# Designing a minibinder against an HPF/RaiA family protein

The target is an HPF/RaiA family ribosome-associated protein from Hydrogenophaga sp.

Target sequence: MKVNFARWGFSDWDTPQNEDSTMKIQVNTDAHIDGHEQLSEGVTRTVSHVLKRFQDHVTRVEVHLSDLNGEKGGQPDKRCVMEARLEGRQPVAATDVAGSLDQAVRGAVEKLARLIDSQLGRASSNERSPVKPTAD

Starting binder: SSLVDLMIAFADTVRKYPQVRDTADSAEAVMKEYEEAPEEEKEEYKEEVKDHLLLLIIKIKKLGDPDLKETLKFFKRLYDRL

Modelled complex:
């Protein structure tokens, strides 16, 4: 989760990050992944850190963790799929598969950061404005 | 045109579920961008489509609705074709 409260007393312990533009991070795990709460805290810290420079543009990140082999083990079998929702823009998604959950999360969030950066760069150059898709 | 039309039809079967609706909409939007993209840019859009489809597949599987079996099968096949 956040910082250890005993270390700071009670002054600024509840918000080590700026609250004005806090992105919401949701972590989902499949049934084969144990320790959801501790894992969710670590993933949230990693995603918040990597995407901090985009916090004014990213409203929500969904993270989906899977163990593709379940109890079998073997080749790289941990998958992380992420979706970032951008204010006023189309969402972006990224995936990575690796030998550990930590590696899959880092790979996916680094890809996500590049996609967000590219989307924002296209909008700030003389390219077309982002278009929200309509099914209509 | 026919592949996008099929995708829209199958996406409609899941739009009633709030858990999936936005993901179905974004996958459709990226697929349209891929279809409209210049040939030299299509490979980049294809990777985006595949990641959105994978997310959609994950969310549909989590619903566990047997009535969505054909819808799930369609999106898995589309993912594999790209």
């Amino acid at each position: 989760m956040k910082v250890n409260f005993a270390r700071w007393g009670f002054s600024d312990w509840d918000t080590p990050q700026n609250e004005d533009s806090t992105m919401k991070i949701q972590v989902n795990t499949d049934a084969h992944i144990d320790g959801h709460e501790q894992l969710s805290e670590g993933v949230t810290r990693t995603v918040s850190h990597v995407l901090k420079r985009f916090q004014d543009h990213v409203t929500r990140v969904e993270v989906h963790l899977s163990d593709l082999n379940g109890e079998k083990g073997g080749q790289p079998d941990k998958r992380c799929v992420m979706e970032a929702r951008l204010e006023g823009r189309q969402p972006v998604a990224a995936t990575d598969v690796a030998g550990s959950l930590d590696q899959a999360v880092r790979g996916a969030v680094e890809k996500l950061a590049r996609l967000i950066d590219s989307q924002l760069g296209r909008a700030s150059s003389n390219e077309r404005s982002p278009v929200k898709p309509t099914a209509d | 045109s026919s592949l996008v039309d099929l995708m829209i039809a199958f996406a409609d079967t899941v739009r009633k579920y709030p858990q999936v609706r936005d993901t179905a909409d974004s996958a459709e939007a990226v697929m349209k961008e891929y279809e409209e993209a210049p040939e030299e840019e299509k490979e980049e859009y294809k990777e985006e489509v595949k990641d959105h489809l994978l997310l959609l597949i994950i969310k549909i599987k989590k619903l566990g609705d047997p009535d969505l079996k054909e819808t799930l099968k369609f999106f898995k096949r589309l993912y594999d074709r790209l």

Every structure, gain, loss and tie here is computed, not measured.

## Round 1

How does p.Glu28Asp/p.Leu55Ile affect binding? Binder Glu28 has no steady contact, while Leu55, in helix 3, rests on target strand residues His64, Val81 and Glu83.

Negligibly, most likely, so the starting design remains the running best. Asp28 makes no contact either. Ile55 loses His64 but keeps the others, which may suffice.

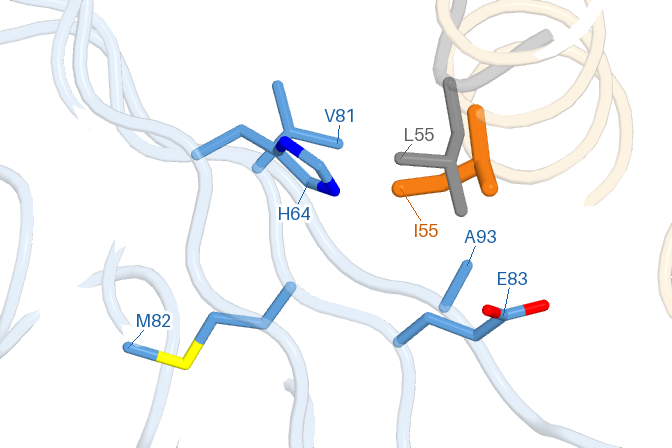
The p.Leu55Ile swap near target His64, Val81 and Glu83, with the old side chain gray, the new one orange and target residues blue. Only one of the repeated predictions is pictured each time, with dashes for its possible hydrogen bonds; some don't hold up in repeat predictions, and the text doesn't count them.

## Round 2

What is the expected effect of p.Asp51Met? Binder Asp51, in helix 3, lies against target strand residues Ala93, Ala94 and Thr95, hydrogen-bonding to the last.

It is expected to diminish binding sharply, and no reliable complex emerges. Methionine is probably too long and nonpolar for this spot.

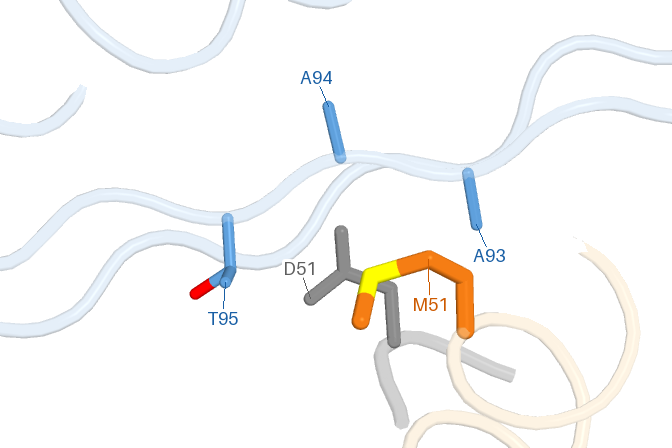
The p.Asp51Met swap beside target Ala93, Ala94 and Thr95.

## Round 3

Would p.Glu28Gln/p.Glu47His/p.Glu48Asn destabilise the complex? None of these binder glutamates, in helices 2 and 3, touches the target steadily.

No, the complex is likely stabilised, and this becomes the running best. Only Asn48 reaches the target, grazing Ala93, so contacts explain little. Shedding negative charge may help, but no single swap can be credited.

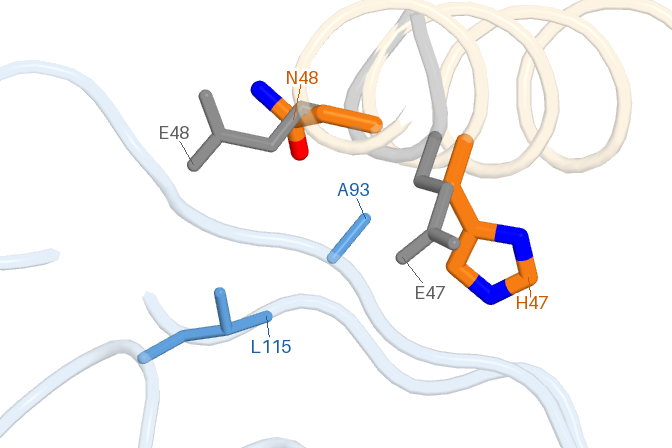
The p.Glu48Asn and p.Glu47His swaps near target Ala93 and Leu115.

## Round 4

Is p.Asp51Ile/p.Leu54Tyr enhancing, neutral or detrimental? Binder Asp51 touches target Ala93 and Ala94 and bonds to Thr95; Leu54 leans on Arg79 and Val81.

Detrimental to predicted affinity. Tyr54 adds a hydrogen bond to target Arg79, but Ile51 cannot keep the one to Thr95. The binder shifts, and its Lys59 loses a salt bridge to target Glu83. Either swap could be responsible.

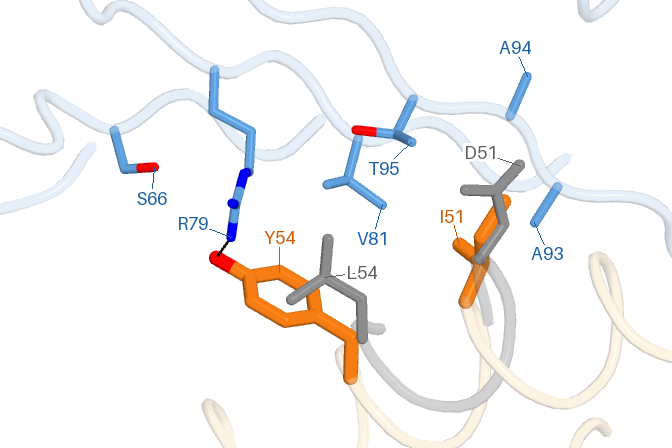
The p.Asp51Ile and p.Leu54Tyr swaps with target Arg79, Val81 and Ala93 to Thr95.

## Round 5

Does p.His52Tyr/p.Ile58Trp make a stronger or weaker binder? In helix 3, His52 meets target Val92 and Ala93, and Ile58 meets His64 and Val81.

A much weaker one, by prediction, with no dependable binding arrangement. One or both larger rings may crowd the target's sheet.

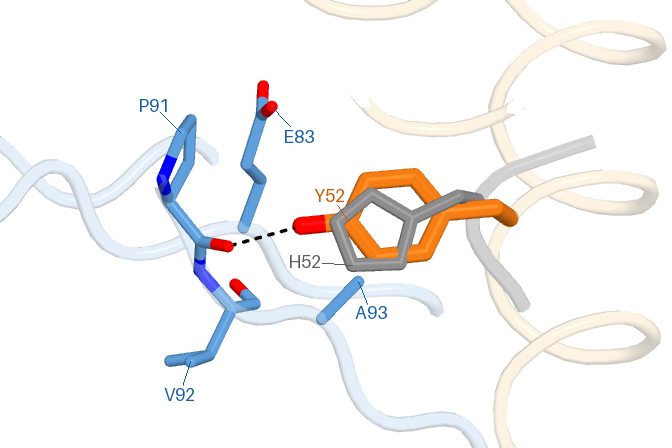
The p.His52Tyr swap among target Glu83, Pro91, Val92 and Ala93.

## Round 6

Could p.Asp22Glu/p.Leu55Ile cost the binder some grip? Its Asp22, in helix 2, forms a salt bridge with target Arg85; Leu55 touches His64, Val81 and Glu83.

Yes, the modelled grip loosens. Glu22 keeps the bridge, and Ile55 again loses His64. Since Ile55 was tolerated in round 1, the longer acid is suspect, though the surrounding design has also changed.

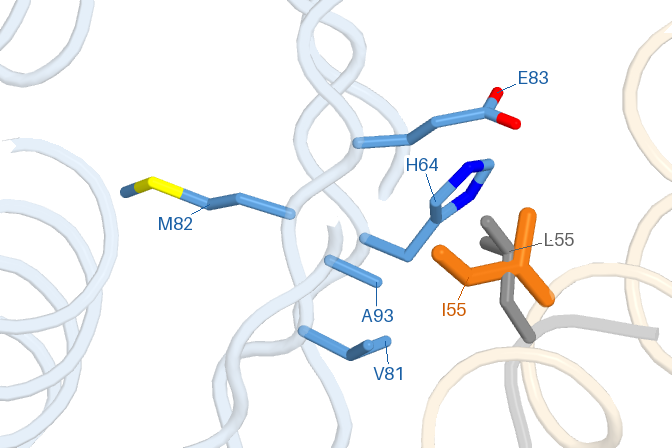
The p.Leu55Ile swap facing target His64, Val81 and Glu83.

## Round 7

What impact does p.Ser26Thr/p.Lys46Arg have? Binder Ser26, in helix 2, sits against Pro91 in a target loop; Lys46 has no steady partner.

A positive one, most likely, and both swaps join the running best. Thr26 stays on Pro91, Arg46 finds no partner, and binder Lys59 no longer sits near the like-charged target Arg85. That relief or threonine's added methyl may help, but neither is isolated.

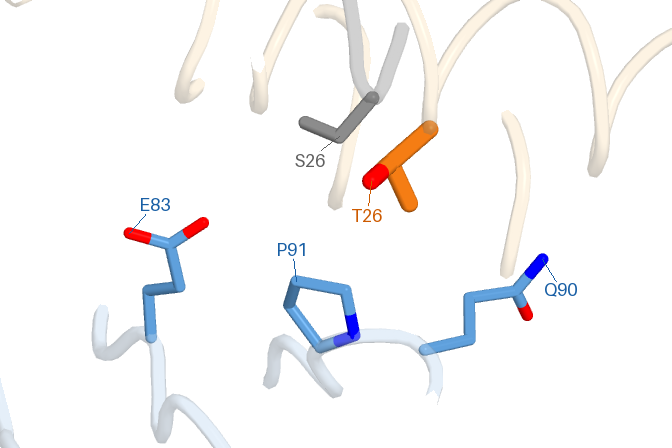
The p.Ser26Thr swap near target Glu83, Gln90 and Pro91.

## Round 8

What should we expect from p.Asp22Phe/p.Thr23Val? Binder Asp22 pairs with target Arg85, and Thr23 just brushes Glu83.

Binding is expected to fall steeply. Phe22 lies against Arg85 and Pro91, and Val23 still brushes Glu83. Trading a salt bridge for nonpolar contact on this charged patch is a plausible cause.

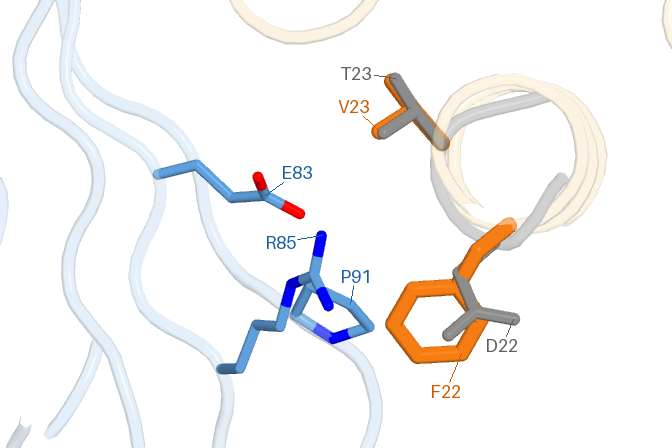
The p.Asp22Phe and p.Thr23Val swaps near target Glu83, Arg85 and Pro91.

## Round 9

Would p.Thr26Val destabilise the complex? Binder Thr26 rests on target Pro91.

No, stability likely stays about the same, and Thr26 is retained. The similarly shaped valine also rests on Pro91, suggesting that the hydroxyl is dispensable.

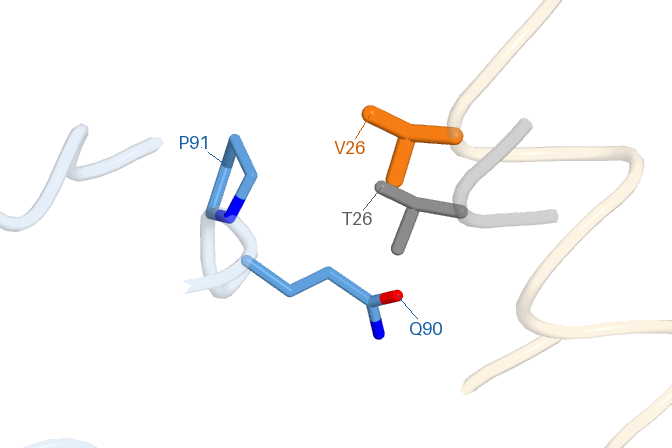
The p.Thr26Val swap beside target Gln90 and Pro91.

## Round 10

How would you classify p.Asp51Phe/p.Leu54Ile/p.Leu55Met? Binder Asp51 contacts target Ala93 to Thr95, Leu54 contacts Arg79 and Val81, and Leu55 contacts His64, Val81 and Glu83.

Strongly detrimental in the prediction, which finds no convincing complex. Bulk at binder position 51 would echo round 2, although the other swaps may contribute.

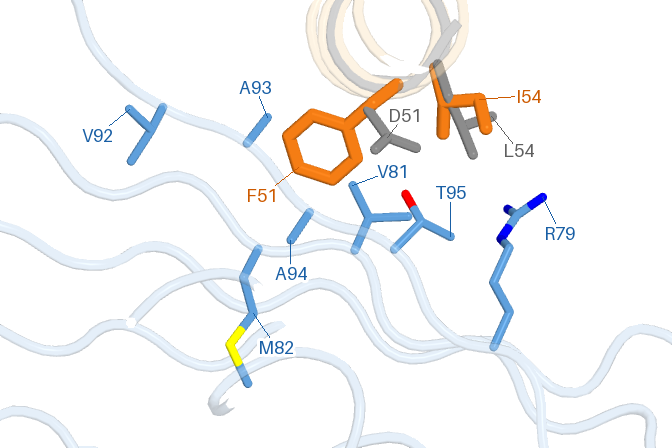
The p.Asp51Phe and p.Leu54Ile swaps, laid onto the earlier design's pose, near target Arg79, Val81 and Ala93 to Thr95.

## Round 11

Is p.Leu54Ala stronger or weaker than the running best? Binder Leu54 lies across target Arg79 and Val81.

Neither; predicted binding is about equal, and Leu54 stays. Alanine only skims Val81 and Thr95, so leucine's packing apparently adds little.

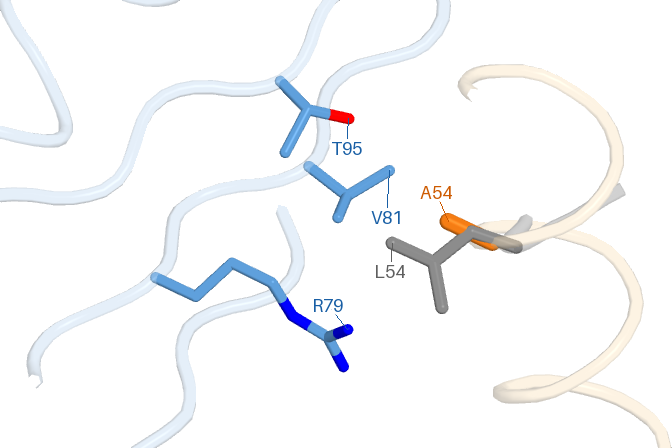
The p.Leu54Ala swap near target Arg79, Val81 and Thr95.

## Round 12

Could p.Asp51Ser loosen the grip? Binder Asp51 touches target Ala93 and Ala94 and hydrogen-bonds to Thr95.

No, the predicted grip tightens, giving a new running best. Ser51 keeps those contacts and adds a hydrogen bond to the Thr95 backbone. Binder Glu41 now pairs with Arg122 in a target helix, and Glu44 reaches Leu115 and Ser118, though some packing on Val81 and His64 goes. The smaller side chain probably lets helix 3 settle closer.

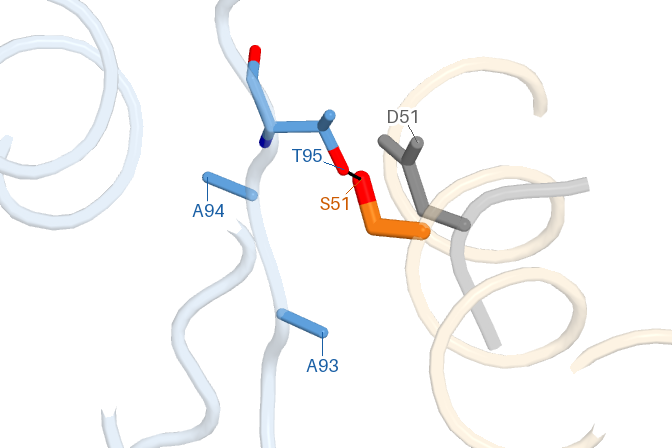
The p.Asp51Ser swap against target Ala93, Ala94 and Thr95.

## Round 13

How does p.Asn48Ile affect binding? Binder Asn48 now hydrogen-bonds to the backbone of target Ala93.

Negatively, most likely. Ile48 touches target Leu115 but gives up that bond, and binder Glu41 parts from target Arg122. The polar anchor seems worth more than the nonpolar contact.

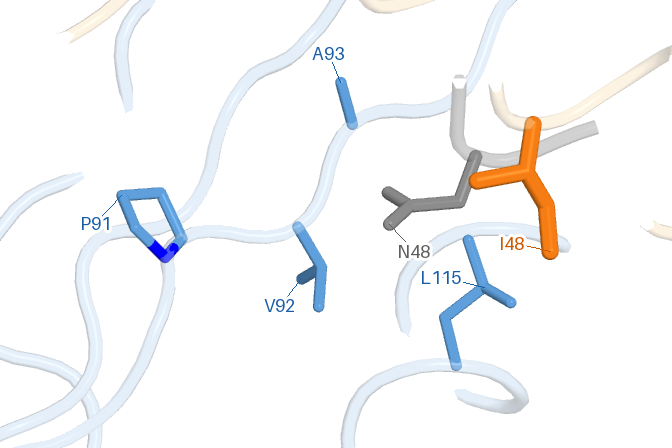
The p.Asn48Ile swap near target Ala93 and Leu115.

## Round 14

What effect is expected from p.Ser51Thr? Binder Ser51 nestles against target Ala93 and Ala94, bonding to Thr95 and its backbone.

It is expected to diminish binding. Thr51 keeps the alanine contacts but loses the hydrogen bonds, and the binder shifts, separating its Glu41 from target Arg122. Even an extra methyl seems to disturb the fit.

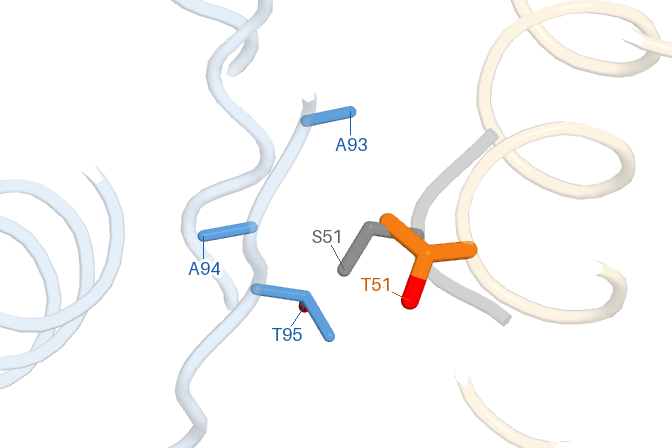
The p.Ser51Thr swap against target Ala93, Ala94 and Thr95.

## Round 15

Would p.Thr13Val/p.Tyr79His destabilise the complex? These binder residues, in helices 1 and 4, have no lasting target contact.

No, stability is likely unchanged, and the running best stands. The replacements also stay clear of the target, which probably explains the tie.

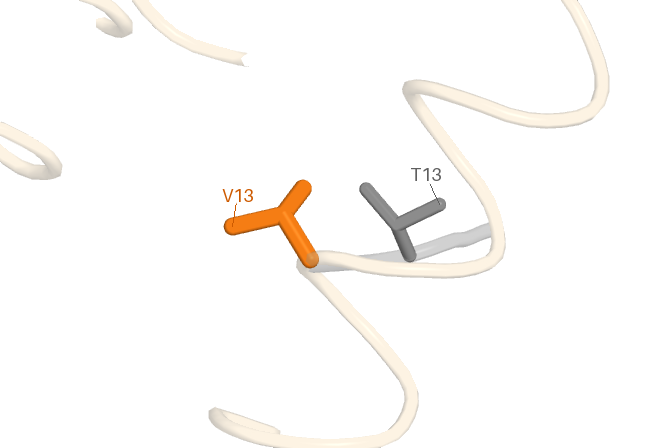
The p.Thr13Val swap, with no target residue close enough to draw.

## Round 16

Is p.Glu33Ile/p.Asn48Arg enhancing, neutral or detrimental? Binder Glu33 grazes target Gln90, and Asn48 bonds to the Ala93 backbone.

Severely detrimental, as computed, with no trustworthy placement of the binder. Long arginine may fit poorly where asparagine bonded, though Ile33 could share the blame.

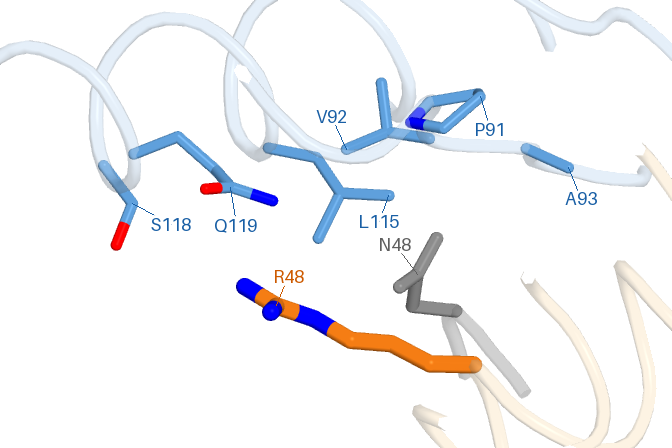
The p.Asn48Arg swap near target Ala93, Leu115, Ser118 and Gln119.

## Round 17

Does p.Val30Phe bind more strongly or more weakly? Binder Val30, in helix 2, lightly touches target Pro91.

Far more weakly, by prediction. Phe30 meets target Gln90, while binder Glu41 and Glu44 lose contacts with the target helix. The ring may lever the binder out of position.

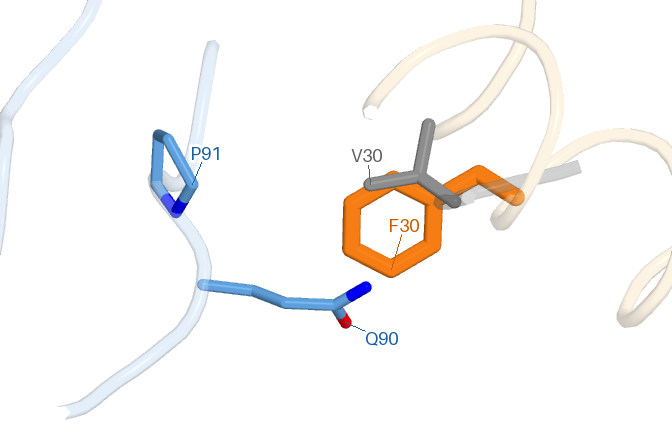
The p.Val30Phe swap beside target Gln90 and Pro91.

## Round 18

Could p.Glu44Phe/p.Leu55Glu/p.Lys62Tyr cost some grip? Binder Glu44 engages target Leu115, Ser118 and Arg122; Leu55 rests on His64 and Glu83; Lys62 brushes Asn28 and His64.

Yes, the modelled grip loosens drastically, leaving no credible complex. Phe44 cannot form a salt bridge, and Glu55 would put an acid beside target Glu83, but the causes cannot be separated.

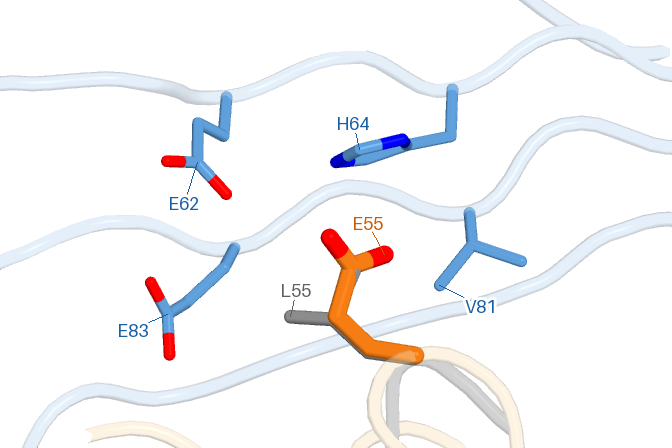
The p.Leu55Glu swap, laid onto the earlier design's pose, near target Glu62, His64, Val81 and Glu83.

## Round 19

What impact does p.Leu6Gly have? Binder Leu6, in helix 1, makes no steady target contact.

A negligible one, most likely, and Leu6 stays. Gly6 makes no contact either, though glycine generally makes helices less stable.

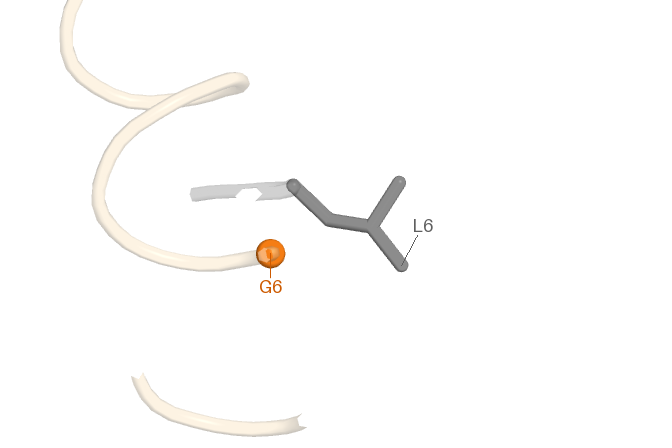
The p.Leu6Gly swap, with no target residue near enough to draw.

## What this target wants

The overall best comes from round 12 and carries p.Ser26Thr/p.Glu28Gln/p.Lys46Arg/p.Glu47His/p.Glu48Asn/p.Asp51Ser. It is predicted to bind far better than the start, with a confidently modelled interface.

Final binder: SSLVDLMIAFADTVRKYPQVRDTADTAQAVMKEYEEAPEEEKEEYRHNVKSHLLLLIIKIKKLGDPDLKETLKFFKRLYDRL

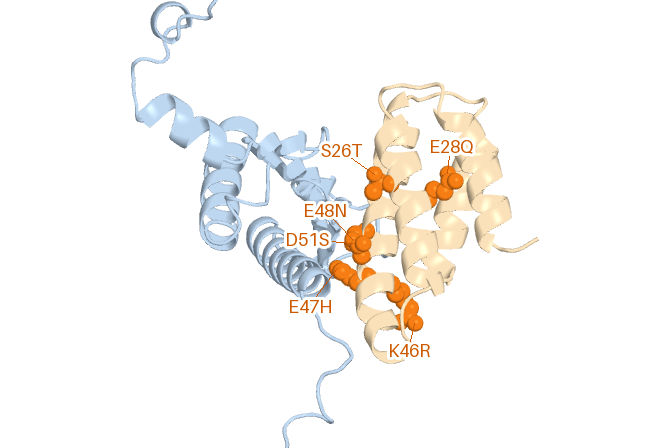
The final complex, with the target pale blue, the binder pale orange and side chains that differ from the start as orange spheres.

The predictions favor binder helix 3 lying along the target strand from Val92 to Thr95, with polar side chains bonding to the target's backbone. Small, unbranched Ser51 and the amide of Asn48 have the clearest support, with His47 and His52 bonding alongside them.

On one flank, binder Glu41 and Glu44 pair with target Arg122, which Tyr45 also contacts. On the other, binder Leu55 covers target His64 and Glu83, and Lys59 pairs with Glu62. Binder position 54 accepts leucine or alanine, and position 26 takes threonine or valine against target Pro91.

In the binder, the predictions disfavor bulk or branching at 51, a large ring at 30 and replacing Asn48. Combined swaps also suggest keeping Asp22 and Glu44, and avoiding larger rings at 52 and 58 or an acid at 55.